The target is a DUF3597 domain-containing protein from Xanthobacter: MRRHFSSEDFMVQENAAGETEAPQIPPAALERWQTFADDTPLQLTLTKGDLDNLLLALRNLAIGQSELVAALAAHTNQDQEASVDAMVRANEVARMAFGRINGLIGAIMGAATPVPGGGR

The starting binder is a nanobody (VHH): QVQLVESGGGLVQAGGSLRLSCAASGFTYDVWRMEWYRQAPGKEREGVARIFSSGHGTRYADSVKGRFTISRDNAKNTVYLQMNSLKPEDTAVYYCNVSFPLGGGEDEDYWGQGTQVTVSA

Residues are numbered sequentially along each chain, not by an antibody scheme. All structures and binding effects here are model predictions, and experiments might show otherwise.

The site is a mostly helical surface that mixes charged and nonpolar side chains. In the binder's CDR1, Tyr29 rests on target Arg59, Asp30 pairs with Arg100, and Trp32 covers Val88, Arg89 and Glu92. CDR2 gathers around target Glu92 and Arg95. In CDR3, Pro101 lies against target Ile63 and Val93, the backbone of Gly104 and Gly105 hydrogen-bonds to Ser66, Glu67 and Arg89, and Asp107 forms a salt bridge with Arg89.

Each variant is built on and compared with the template, the best design so far. Substitutions are always in the binder.

## Variant 1: positions 52 and 54

Changing Phe52 to Leu and Ser54 to Leu, both in CDR2, is predicted to leave binding about the same. Leu52 keeps contact with target Glu92 but loses Val88. Leu54 still touches Arg95 but gives up serine's hydrogen bonds to Glu92. The binder's Ser53 now bonds to that glutamate, which may compensate. The starting design remains the template.

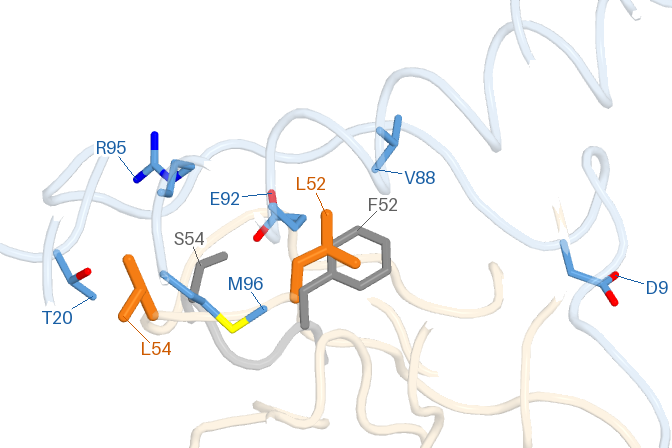
Phe52 to Leu and Ser54 to Leu near target Val88, Glu92 and Arg95, with old side chains gray, new ones orange and target residues blue. Throughout, dashed lines are the polar contacts of just the one model drawn; only those that persist from model to model count as bonds in the text.

## Variant 2: positions 54 and 105

With Ser54 to Ala and Gly105 to Arg, the nanobody is expected to be a much weaker binder. No reliable pose emerges. Alanine lacks the hydroxyl that bonded to target Glu92, while arginine puts bulk and positive charge where the CDR3 backbone met Arg89. Either could contribute, and both are discarded.

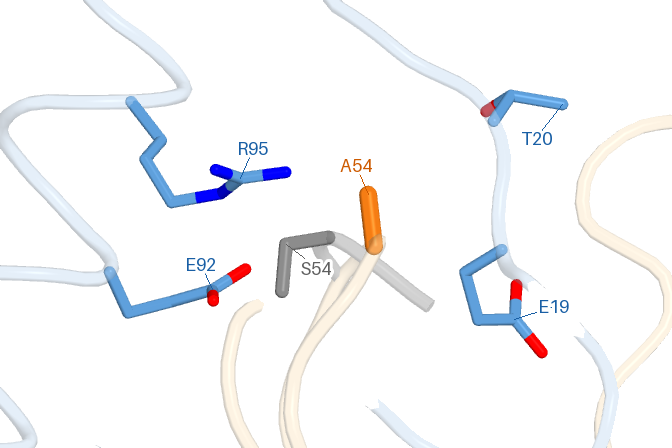
Ser54 to Ala, with target Thr20, Glu92 and Arg95.

## Variant 3: positions 100 and 109

Phe100 to Val and Asp109 to Glu, both in CDR3, are together predicted to improve binding. Neither position touches the target consistently, before or after. The binder's Pro101 gains contact with target Arg89, but Gly105 loses its bond to that arginine, Arg33 comes close to its like charge, and Tyr37 leaves target Arg3. These shifts do not clearly explain the gain, which may be an indirect effect of loop shape. This variant becomes the template.

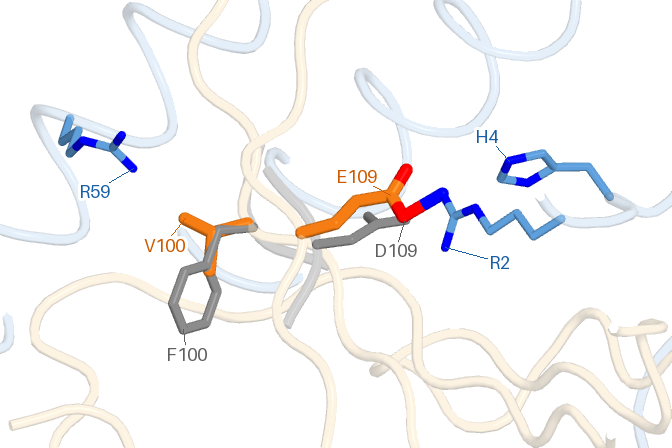
Phe100 to Val and Asp109 to Glu, with target Arg2, His4 and Arg59.

## Variant 4: positions 53 and 105

Combining Ser53 to Arg with Gly105 to Pro is expected to reduce affinity sharply. The complex cannot be modelled with confidence. Ser53 only grazed target Glu92 and Met96, and arginine may not fit there despite its complementary charge. Proline lacks the amide hydrogen with which Gly105 can bond to target Glu67. The template is unchanged.

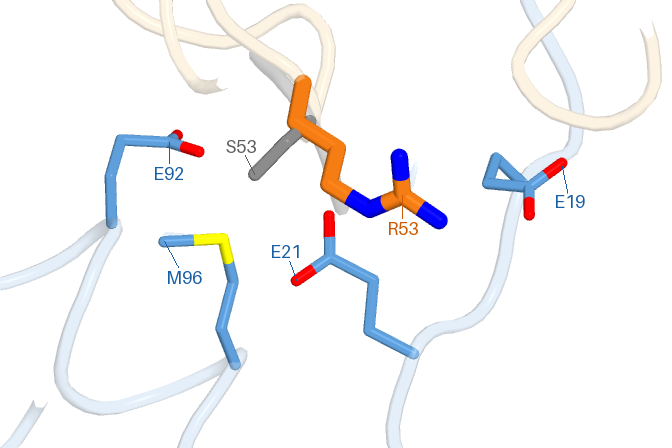
Ser53 to Arg, with target Glu92 and Met96.

## Variant 5: positions 30 and 54

Asp30 to Leu, paired with Ser54 to His, is predicted to impair binding severely. There is no dependable pose to inspect. Leucine can reproduce neither Asp30's salt bridge with target Arg100 nor its hydrogen bond to Asn60, a plausible cost. Histidine also replaces a serine that, in this template, bonds to target Thr20 and Glu92. Neither substitution is kept.

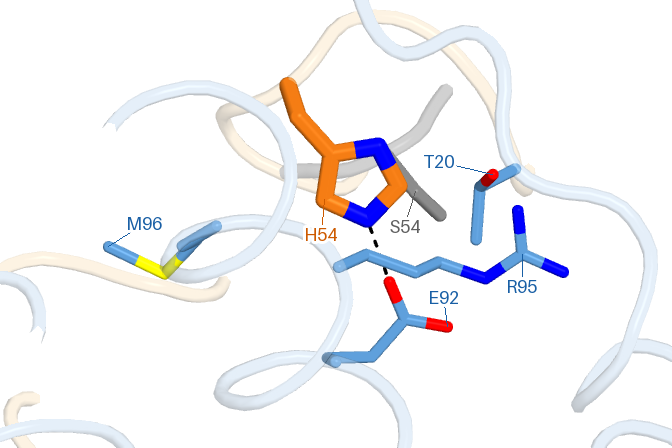
Ser54 to His, with target Thr20, Glu92, Arg95 and Met96.

## Variant 6: positions 28 and 46

Affinity is expected to change little with Thr28 to Phe in CDR1 and Glu46 to Tyr in the framework. Threonine only brushed target Leu56, whereas the larger ring lies against both Leu56 and Asp52. Position 46 makes no lasting contact, and the binder's Asp107 approaches the like charge of target Asp85. The added packing brings no net predicted gain, so the template stays.

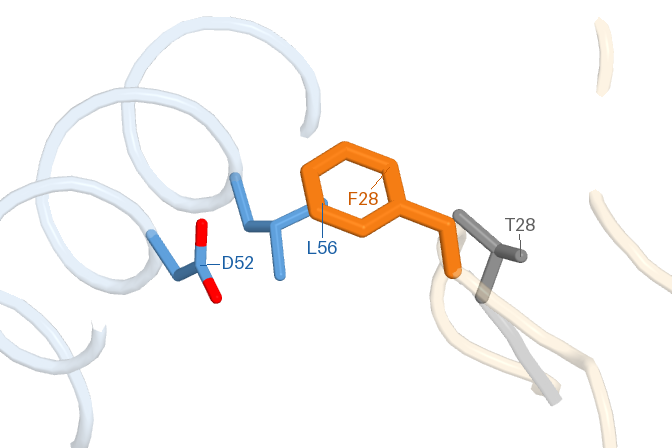
Thr28 to Phe, with target Asp52 and Leu56.

## Variant 7: positions 52 and 54

Phe52 to Gly together with Ser54 to Gly is expected to give a far weaker binder. The ring's packing against target Val88 and Glu92 disappears, as do serine's hydrogen bonds. The pose shifts, and the binder's Arg59 loses a salt bridge with target Asp9. New contacts, including Trp32 with target Met96, apparently cannot offset a CDR2 that is smaller and probably more flexible. The variant is dropped.

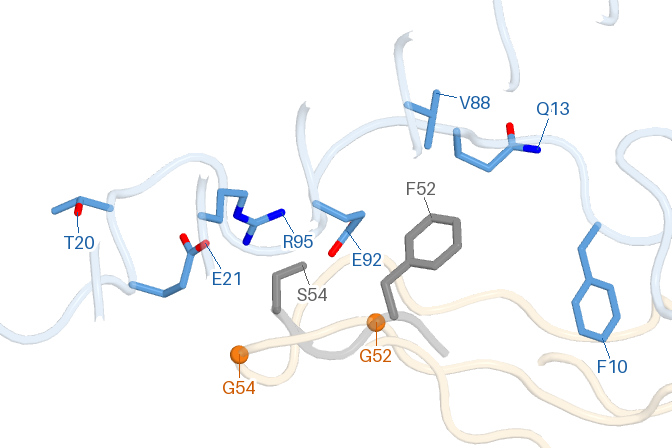
Phe52 to Gly and Ser54 to Gly, with target Thr20, Val88, Glu92 and Arg95.

## Variant 8: positions 54 and 103

Ser54 to Gly, now with Gly103 to Val, is predicted to impair binding. Gly54 retains the backbone bond to target Thr20 but loses Glu92, which the binder's His56 picks up. Val103 skims target Ile63, Ser66 and Glu67 just as glycine did, so its branched side chain may restrict CDR3 without adding useful packing. The template is retained.

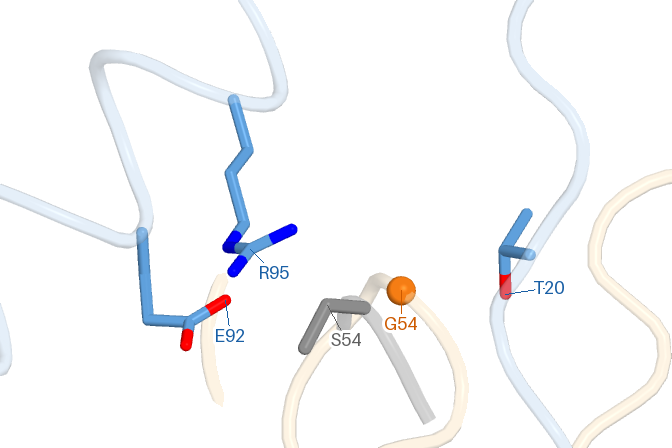
Ser54 to Gly, with target Thr20, Glu92 and Arg95.

## Variant 9: positions 47 and 54

No clear change in binding is predicted for Gly47 to Asn with Ser54 to Pro. Framework position 47 trades a faint contact with target Arg3 for one with His4. Pro54 makes no consistent contact, and His56 again bonds to target Glu92. Ser54's hydrogen bonds thus appear replaceable, so their loss alone is unlikely to explain the earlier setbacks. The template stays.

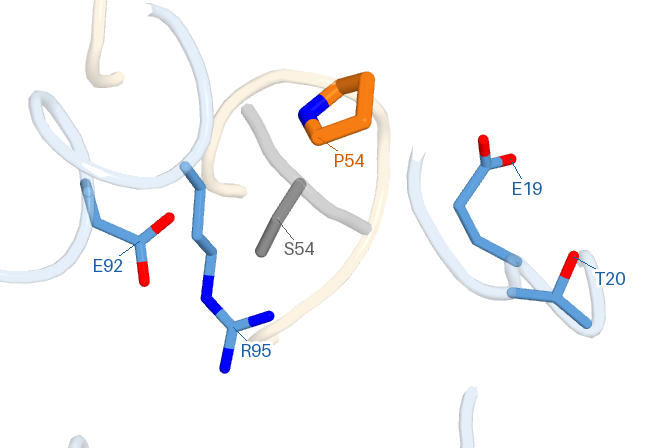
Ser54 to Pro, with target Thr20, Glu92 and Arg95.

## Variant 10: positions 52 and 106

Phe52 to Leu combined with Glu106 to Lys is expected to enhance affinity. Leu52 preserves the packing against target Val88 and Glu92, while the binder's Ser53 gains hydrogen bonding to Glu92 and Ser54 meets Arg95. Lys106 only grazes target Glu67 and Arg89, though its positive charge might suit the nearby glutamate. Leu52 brought no gain alongside Leu54 in variant 1, and neither substitution can be credited alone. Both enter the template.

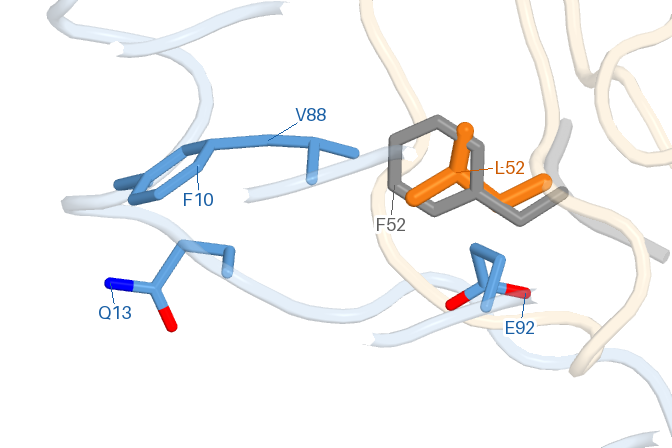
Phe52 to Leu, with target Val88 and Glu92.

## Variant 11: positions 55 and 105

The variant with Gly55 to Glu and Gly105 to Ile is expected to be a weaker binder. Position 55 stays clear of the target. Ile105 keeps the backbone bond to target Glu67 and adds packing against Ala70, Ala86 and Arg89. However, the pose moves: the binder's Trp32 and Leu52 leave target Val88, and Arg33 loses its salt bridge with Asp85. Local packing seems to come at the expense of the overall fit, and the pair is set aside.

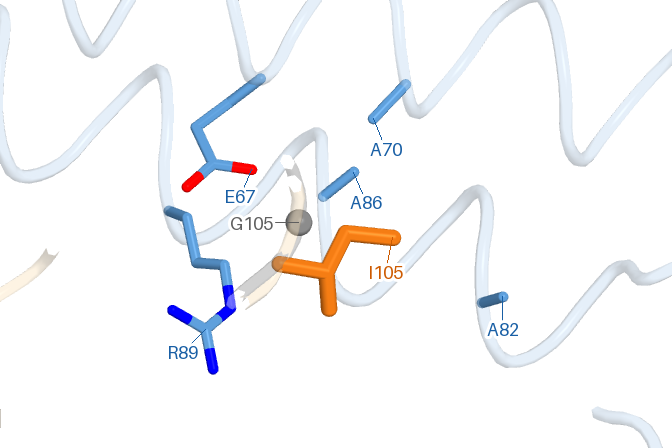
Gly105 to Ile, with target Glu67, Ala70, Ala86 and Arg89.

## Variant 12: positions 101 and 103

A large loss of affinity is expected from Pro101 to Ser with Gly103 to Phe. The binder has no convincing placement. Pro101 sat against target Ile63, Arg89 and Val93, its backbone bonded to Arg59. Serine offers less nonpolar surface and less rigidity, while a ring at 103 may crowd the loop. The template stands.

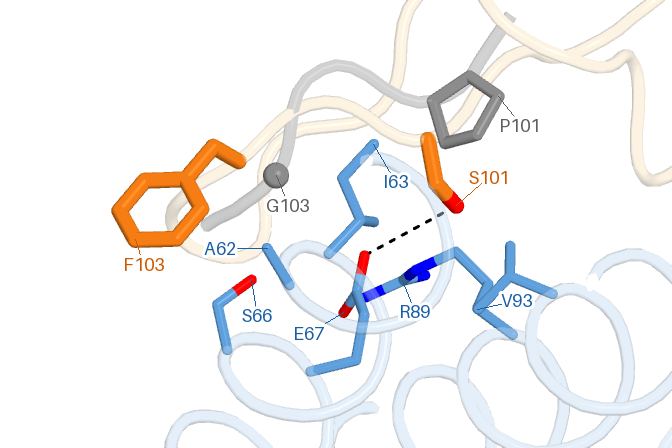
Pro101 to Ser and Gly103 to Phe, with target Ile63, Ser66, Arg89 and Val93.

## Variant 13: positions 55 and 105

Gly55 to Leu and Gly105 to Val are predicted to impair binding greatly. Leu55 makes only glancing contact with target Thr20, Glu21 and Arg95. Val105 loses the backbone bond to Glu67, and the binder's Leu52 again parts from Val88. Branched side chains at 105 may distort the loop's approach to the helix. Neither substitution is carried forward.

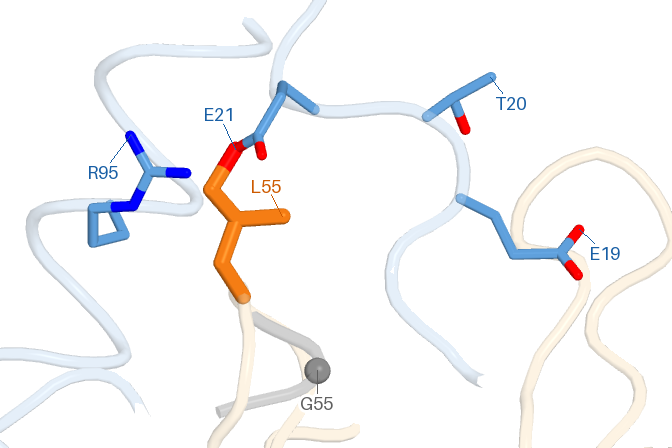
Gly55 to Leu, with target Thr20, Glu21 and Arg95.

## Variant 14: positions 55 and 102

With Gly55 to Phe and Leu102 to Glu, predicted affinity stays about level. Phe55 lies against target Arg95 and bonds to Glu92 through its backbone, while the binder's Ser54 loses its side-chain bond to Glu92. Glu102, like leucine, merely brushes target Arg59. Position 55 can apparently accept bulk, which points toward position 105 as the likelier trouble in variants 11 and 13. The template is unchanged.

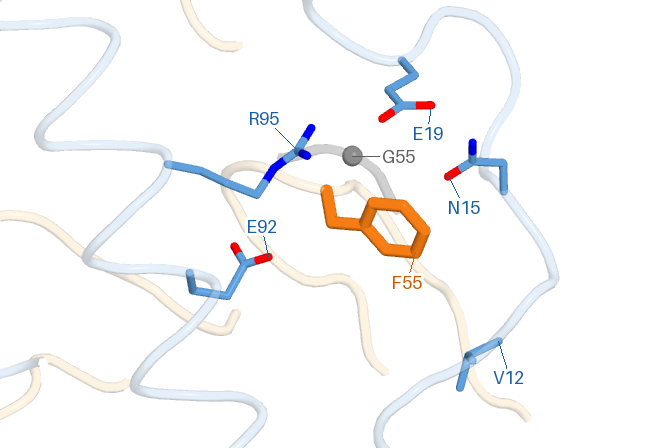
Gly55 to Phe near target Glu92 and Arg95, with the old binder laid onto the new pose.

## Variant 15: positions 55 and 103

Gly55 to Pro plus Gly103 to Tyr is expected to yield a much weaker binder. Pro55 scarcely reaches target Arg95. Tyr103 packs against target Ala62 and Ser66, but the binder's Gly104 loses its backbone bond to Glu67, and Leu52 loses Val88. The ring may displace CDR3, although proline could also strain CDR2. The pair is not adopted.

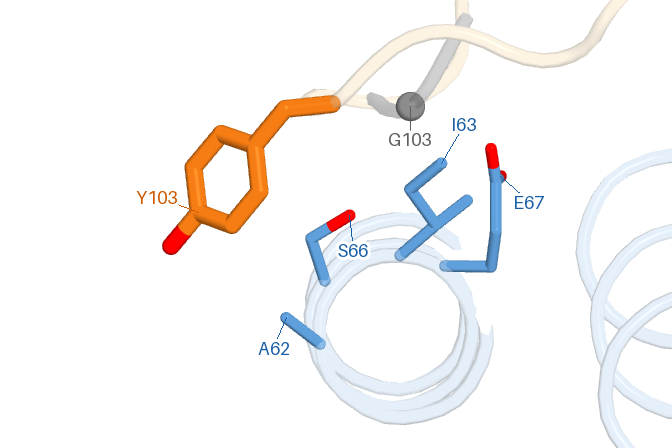
Gly103 to Tyr, with target Ala62, Ser66 and Glu67.

## What the predictions favor

The best design is variant 10, carrying Phe52 to Leu, Phe100 to Val, Glu106 to Lys and Asp109 to Glu: QVQLVESGGGLVQAGGSLRLSCAASGFTYDVWRMEWYRQAPGKEREGVARILSSGHGTRYADSVKGRFTISRDNAKNTVYLQMNSLKPEDTAVYYCNVSVPLGGGKDEEYWGQGTQVTVSA

It is expected to be a much stronger binder than the starting design, with moderate confidence in the modelled interface.

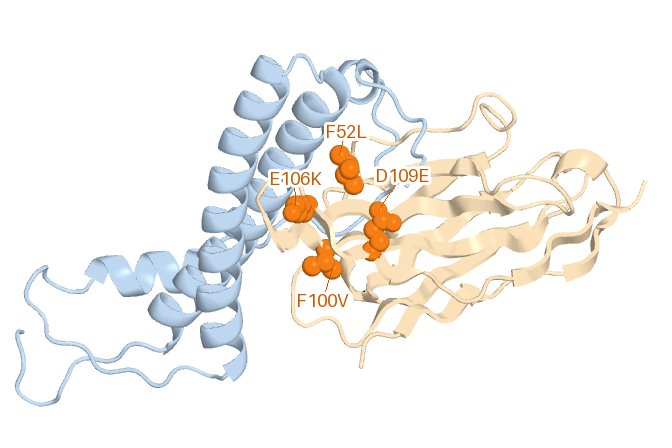
The final complex, with the target pale blue, the binder pale orange and side chains that differ from the start as orange spheres.

The predictions favor nonpolar packing from binder Trp32 and Leu52 over target Val88 and Glu92, and from Pro101 against Ile63 and Val93, with Tyr29 resting on Arg59. Complementary charges surround these contacts: binder Asp30 pairs with target Arg100, Asp107 with Arg89, Arg33 with Asp85, and Arg50 with Asp9. Target Glu92 appears to want a hydrogen-bond donor from CDR2, supplied here by Ser53 and Ser54, although other residues can stand in. Val100, Lys106 and Glu109 accompany the predicted gains with little direct contact.

The predictions also favor glycines at 103 to 105, which let the CDR3 backbone reach target Ser66 and Glu67. Every variant replacing Gly103 or Gly105 is predicted to bind less well, though each carries a second substitution. With the same caveat, they argue against stripping CDR2 of side chains, placing arginine at 53, or giving up Asp30 or Pro101. Extra bulk that makes a new contact while disturbing the existing ones is best avoided.